# Replacing residues in a minibinder against a BadM/Rrf2 regulator

The target was a BadM/Rrf2 family transcriptional regulator from Actinomycetes, or possibly one domain of it: MRLSARTDYALRAVSELAAAPPGPVPAERIAAAQQIPRRFLDNILLQLRRAGLIHSMRGPEGGYWLARPAEEITLADVIGVIEGRPEFQEHGGYPGAAGPLAAVWAALREHEERLLAETTFAQIVAGR

The starting design was an 82-residue minibinder: DDFLDEEEEEEEELERRRRRDRDEDEDEDERLRDEDDREMDREELRSFEESLRRYKKRGGGEGRNVRVRFFQRRIRRLRRRL

Modelled complex:
């Protein structure tokens, strides 16, 4: 699987929120900590908020926080919001003796999907 | 003298009307701003309440408990303001 820069930044932003102390985290702190250009970050945070993965509050003490605990948010959750769907490379059938290759690619894809769905941001920030 | 008194009285009445109209416009503008702030506070309250529900699940460690207490404090503050 290949991650777009936007998806990579989104994963970094959510990782930062998962590691942060309690309370709202200002966007400028997320951007500085994870080296994310502000133009990308502001748009990503809006997308994540609209999807219900993060909340925000206004004001000088404002910022963003995870809508639910980091152990309940997976890599697949964030990737799905940003990409819309996991990107799959279709492997068509193979002729003759090469036929079993399709099963190998399907197994690899299934393992990748399971890993993304089972890996939480709590695990990421704990340093697993 | 009677002429000046009548003209002065009319001018004073016009000035009172202008003040009253200006005050009413300022009150309406303040009321609209207060309603917008209250609606934003309600949205924030809903957000903190949702997070509180999600974070209160059993088995939370010290980090989750600290966040629950933070959400409870923010909810209390927002409810007082509303």
């Amino acid at each position: 699987m290949r991650l777009s820069a936007r998806t990579d930044y989104a994963l970094r932003a959510v990782s930062e929120l998962a590691a942060a102390p309690p309370g709202p985290v200002p966007a400028e702190r997320i951007a500085a900590a994870q080296q994310i250009p502000r133009r990308f970050l502001d748009n990503i945070l809006l997308q994540l908020r609209r999807a219900g993965l993060i909340h925000s509050m206004r004001g000088p003490e404002g910022g963003y926080w995870l809508a639910r605990p980091a152990e309940e948010i997976t890599l697949a959750d964030v990737i799905g919001v940003i990409e819309g769907r996991p990107e799959f490379q279709e492997h068509g059938g193979y002729p003759g003796a090469a036929g079993p290759l399709a099963a190998v690619w399907a197994a690899l894809r299934e393992h990748e999907e399971r890993l993304l769905a089972e890996t939480t941001f709590a695990q990421i920030v704990a340093g697993r | 003298d009677d002429f000046l008194d009548e003209e002065e009285e009319e001018e004073e009445e016009l000035e009172r009307r202008r003040r009253r109209d200006r005050d009413e416009d300022e009150d309406e503008d303040e009321r609209l701003r207060d309603e917008d702030d209250r609606e934003m506070d309600r949205e924030e309250l809903r957000s903190f309440e949702e997070s509180l529900r999600r974070y209160k699940k059993r088995g939370g460690g010290e980090g989750r408990n600290v966040r629950v207490r933070f959400f409870q404090r923010r909810i209390r503050r927002l409810r007082r303001r509303l």

The binder laid two helices against target strands carrying H55, M57 and W65. Around these sat the target's proline-rich loop at P22, a loop with R58 and E61, the stretch from A67 to P69, and the helical residues E71 and E72.

All structures here were modelled, and all binding effects were predicted from them rather than measured. Each step was built on, and compared with, the best design so far: the baseline.

## Step 1: E44Q/S51L

E44Q/S51L likely disfavored complex formation, and heavily. In the binder's first helix, E44 had rested on target M57 and held target R58 by a salt bridge and a backbone hydrogen bond. S51 had hydrogen-bonded to target W65 and the A67 backbone. Glutamine lacks the charge and leucine the hydroxyl, so either loss could explain why the variant had no reliable binding mode.

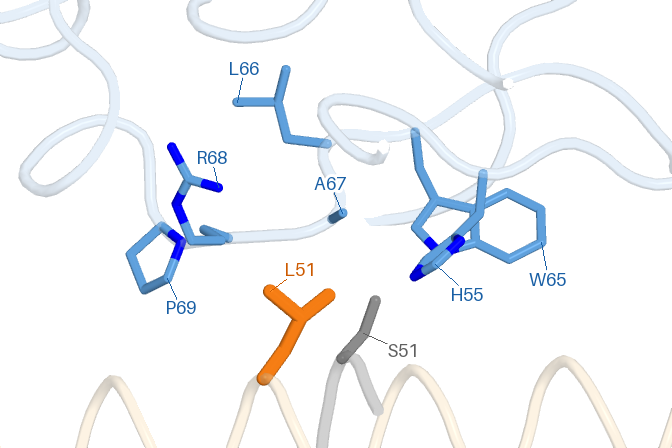
S51L near target W65 and A67, with the old side chain gray, the new one orange and target residues blue. In every panel, a dashed line is a polar contact in that particular model; only those that persist from model to model count as bonds in the text.

## Step 2: E44L/F48L

The predicted affinity of E44L/F48L was severely compromised, with no dependable placement on the target. Binder F48 had covered target M57 and W65, a surface well suited to an aromatic ring. Leucine offered less area there and, at position 44, could not pair with target R58.

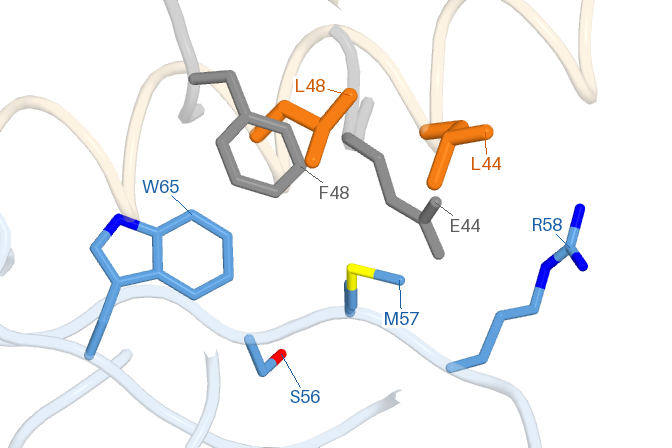
E44L/F48L laid onto the earlier pose, with target M57, R58 and W65.

## Step 3: S51Y/R54A

Against the baseline, S51Y/R54A ranked far lower for predicted binding, and its pose was uncertain. Tyrosine may have been too large for the spot where serine met target W65 and A67. Alanine also gave up binder R54's contact with target R68 and its salt bridge to target E72.

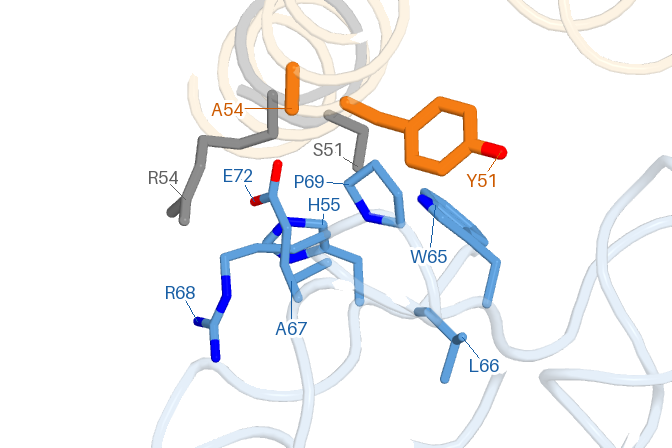
S51Y/R54A beside target W65, A67, R68 and E72.

## Step 4: D37N/R67G

D37N/R67G appeared detrimental to binding in the model. Binder position 37 only grazed target R58, before and after. In the second helix, R67 had hydrogen-bonded to the target's A20 backbone and leaned on P22, which glycine merely brushed. The bond from binder S51 to target A67 disappeared too. Glycine, which also tends to loosen helices, was the likelier cause.

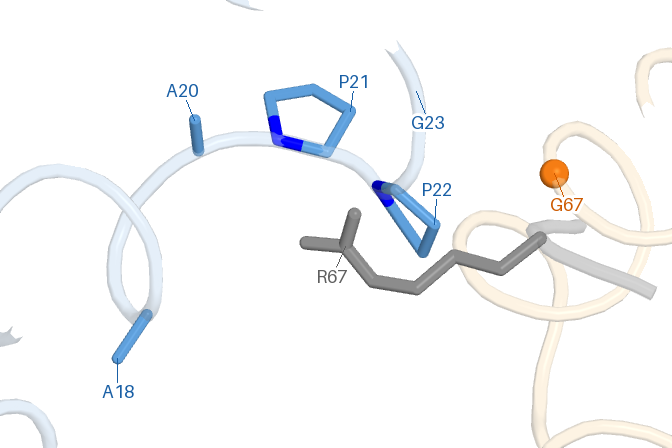
R67G beside target A20, P21 and P22.

## Step 5: F48W/Y55F

F48W/Y55F likely worked strongly against complex formation, yielding no trustworthy pose. Binder Y55 had lain against target R68 and P69 while hydrogen-bonding to the backbone of target L66 and R68. Phenylalanine kept the ring but dropped the hydroxyl. Tryptophan at 48 may also have crowded target M57 and W65.

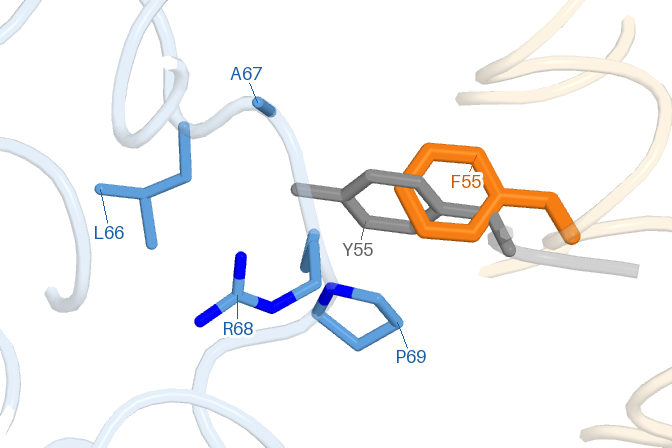
Y55F beside target L66, R68 and P69.

## Step 6: E44P/V66I

Predicted affinity fell with E44P/V66I. Proline still touched target M57 but lost the salt bridge and hydrogen bond to target R58, and it generally strains a helix. Isoleucine met target P22 as valine had. New contacts from binder M40 to target S56 and binder F70 to target P22 apparently did not compensate.

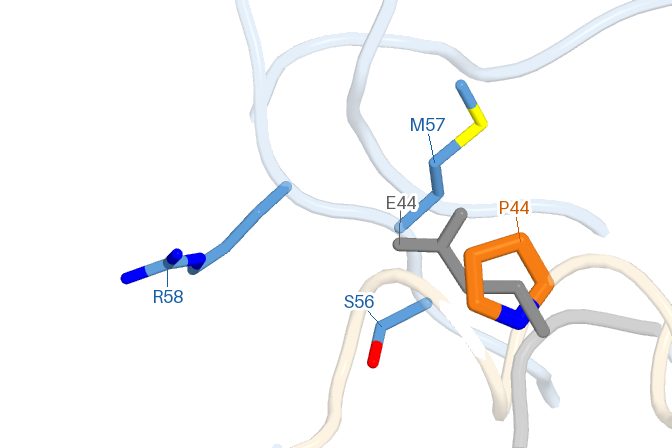
E44P beside target S56, M57 and R58.

## Step 7: L4M/R54E

L4M/R54E ranked above the baseline for predicted binding. Binder position 4 stayed clear of the target. R54 had placed a positive charge beside target R68, and glutamate kept that contact with a complementary charge, though it traded the salt bridge to target E72 for a possible repulsion. Binder R77 also gained a salt bridge to target E61. Relief near R68 plausibly outweighed the cost, and both replacements entered the baseline.

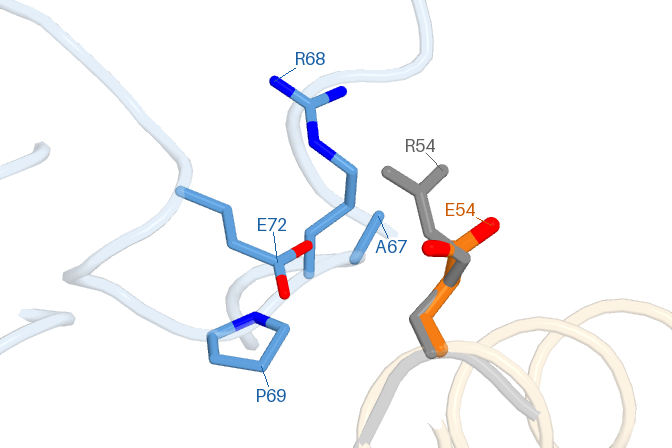
R54E with target R68 and E72.

## Step 8: E44F/F48L

E44F/F48L looked highly detrimental to predicted binding, and the complex could not be modelled convincingly. As in step 2, the binder lost both its acid facing target R58 and its ring over target M57 and W65. A new aromatic group at 44 was no substitute.

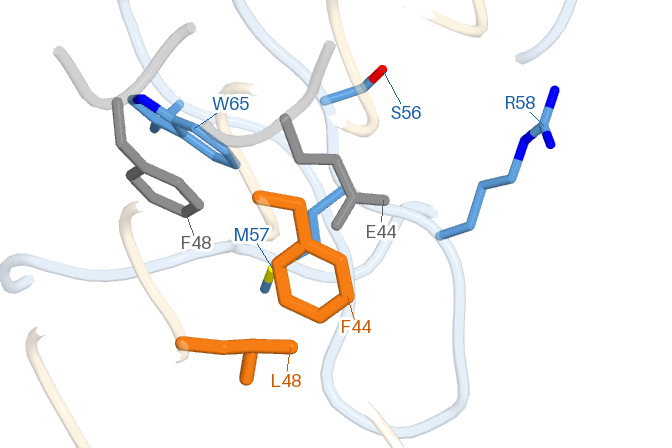
E44F/F48L near target M57, R58 and W65.

## Step 9: R58H/F70L

R58H/F70L likely favored complex formation. The binder's own R58, in a loop, had made no lasting contact, whereas histidine hydrogen-bonded to target E72. Binder F70 had touched target G23 and P24, and the smaller leucine sat against P22 and G23. A salt bridge between binder R64 and target E72 was lost. The new bond or a better fit at the proline-rich loop could explain the gain, and both replacements were carried forward.

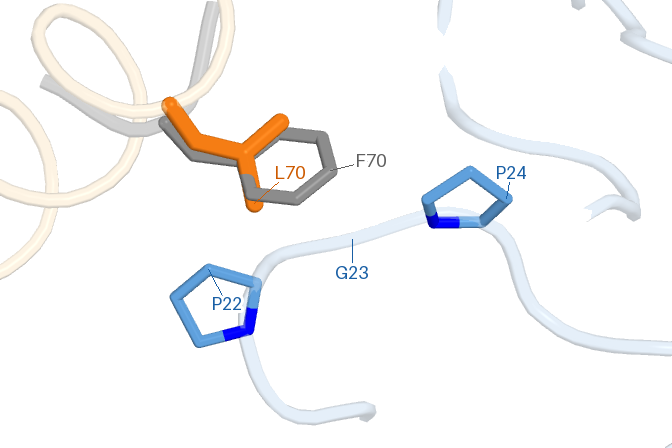
F70L with target P22, G23 and P24.

## Step 10: F48V/E50D

Predicted affinity dropped steeply for F48V/E50D, which had no credible pose. Binder E50 had only skimmed target H55, so shortening it seemed the smaller change. Valine probably could not span target M57 and W65 as the ring had.

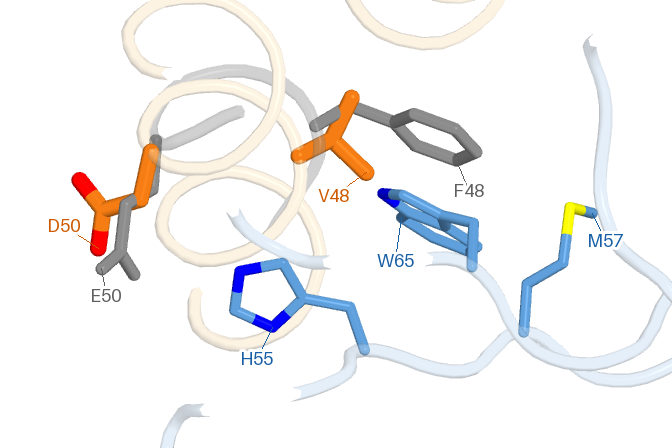
F48V/E50D laid onto the earlier pose, with target H55, M57 and W65.

## Step 11: E12L/S47Q

E12L/S47Q ranked about level with the baseline for predicted binding. Binder position 12 stayed off the interface. Glutamine at 47 kept serine's contacts with target H55 and W65 and added hydrogen bonds to H55 and the S56 backbone. Those bonds brought no clear gain, perhaps because fixing a flexible polar side chain has its own cost. Neither replacement was kept.

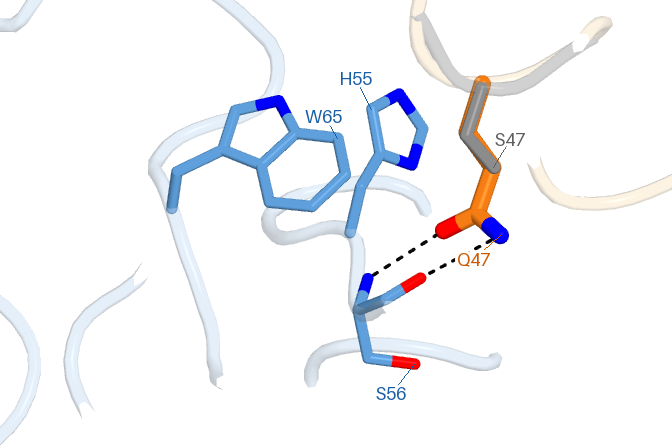
S47Q with target H55, S56 and W65.

## Step 12: D37E/V66I

D37E/V66I appeared very damaging to binding in the model, leaving the pose in doubt. In this baseline, binder D37 formed a salt bridge with target R58, and V66 touched target P22. Both replacements preserved the chemistry while adding a carbon, and I66 had still reached P22 in step 6. The contacts did not explain so large a drop.

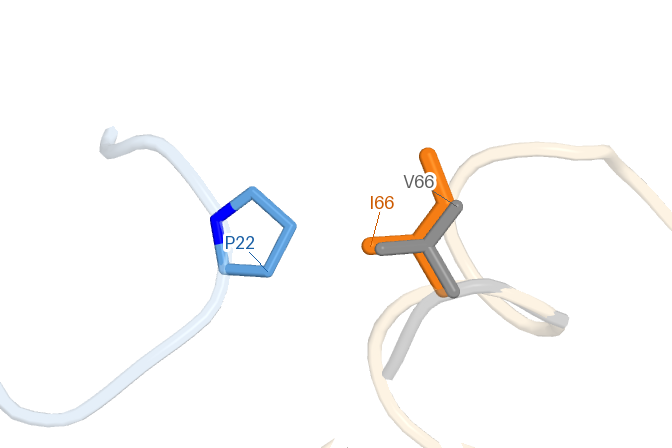
V66I beside target P22.

## Step 13: E43D/E50H

E43D/E50H likely promoted complex formation. The shorter aspartate gave up binder E43's salt bridge with target R49. Histidine at 50, however, turned a glancing contact with target H55 into a hydrogen bond and rested against target A67. Its compact polar ring was the more plausible source of the gain, and both replacements joined the baseline.

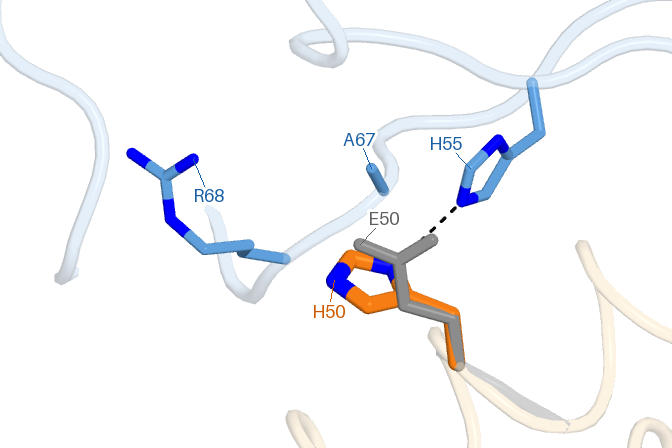
E50H with target H55, A67 and R68.

## Step 14: S47Q/L70W

The predicted affinity of S47Q/L70W was compromised. Q47 again hydrogen-bonded to target H55 and S56, but now lost touch with W65. Tryptophan kept leucine's contact with target G23 and reached P24, as the original phenylalanine had. Binder D37 also gained a backbone hydrogen bond to target R58. Step 11's neutral result pointed toward the bulk at 70, although Q47 may have behaved differently beside the new H50.

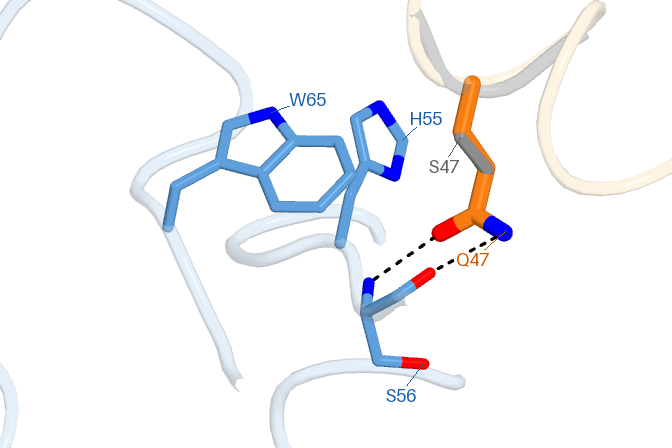
S47Q beside target H55, S56 and W65.

## Step 15: F48L/R74Q

F48L/R74Q ranked far below the baseline for predicted binding, without a reliable pose. Binder R74 had lain across target M57 and formed a salt bridge with target E61, which neutral glutamine could not reproduce. With the ring at 48 gone too, both helices probably lost their hold around M57.

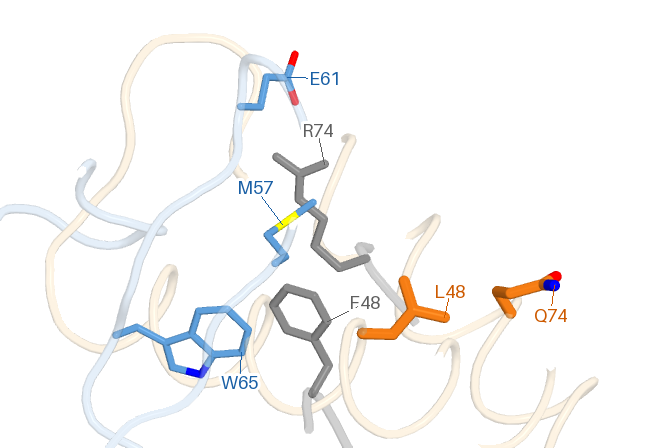
R74Q/F48L laid onto the earlier pose, with target M57, E61 and W65.

## Step 16: E15Y/D21Q

E15Y/D21Q appeared inconsequential for predicted binding. Neither binder position engaged the target before or after, and the baseline stayed as it was.

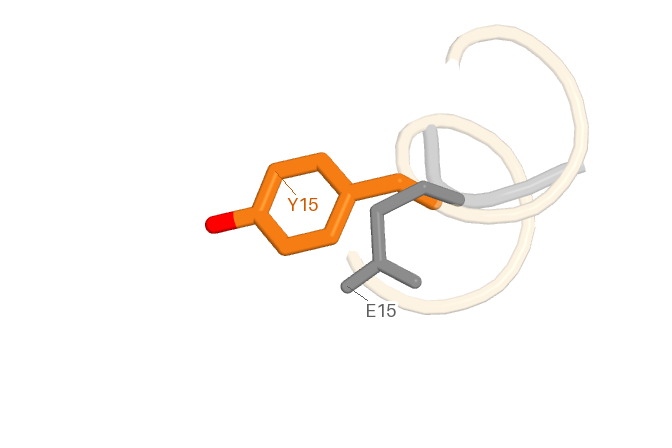
E15Y, with the old binder laid onto the new pose and no target residue near enough to draw.

## The resulting design

The best design came from step 13 and carried L4M/E43D/E50H/R54E/R58H/F70L: DDFMDEEEEEEEELERRRRRDRDEDEDEDERLRDEDDREMDRDELRSFEHSLREYKKHGGGEGRNVRVRLFQRRIRRLRRRL

Its predicted binding was far better than the start's, and its interface was modelled with confidence.

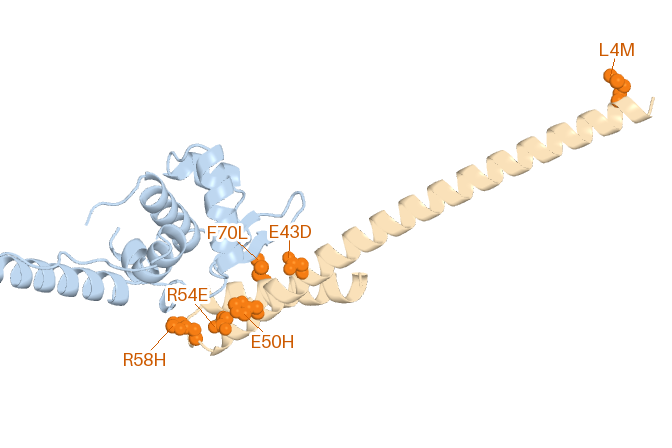
The final complex, with the target pale blue, the binder pale orange and the changed side chains as orange spheres.

## What this target wants

Because replacements came in pairs, the preferences at single positions remain inferences. The predictions favored a nonpolar center, with binder F48 over target M57 and W65 and binder F71 also against W65. Beside it, they favored a small hydroxyl at binder position 51 and tyrosine at 55, bonding to the target backbone from L66 to R68.

Around that center, the favored binder offered acids at 37, 41 and 44 to target R58, arginine at 74 to target E61, and glutamate at 54 to target R68. Binder histidines at 50 and 58 hydrogen-bonded to target H55 and E72. Against the target's proline-rich loop, the preferred binder residues were V66, R67 and a moderately sized L70.

The predictions argued against replacing binder E44 or F48, or putting bulk at 51, since every such variant fared worse. Glycine at 67, tryptophan at 70 and the loss of the hydroxyl at 55 or the charge at 74 were also suspect. Extra hydrogen bonds alone, as Q47 showed, did not guarantee better predicted binding.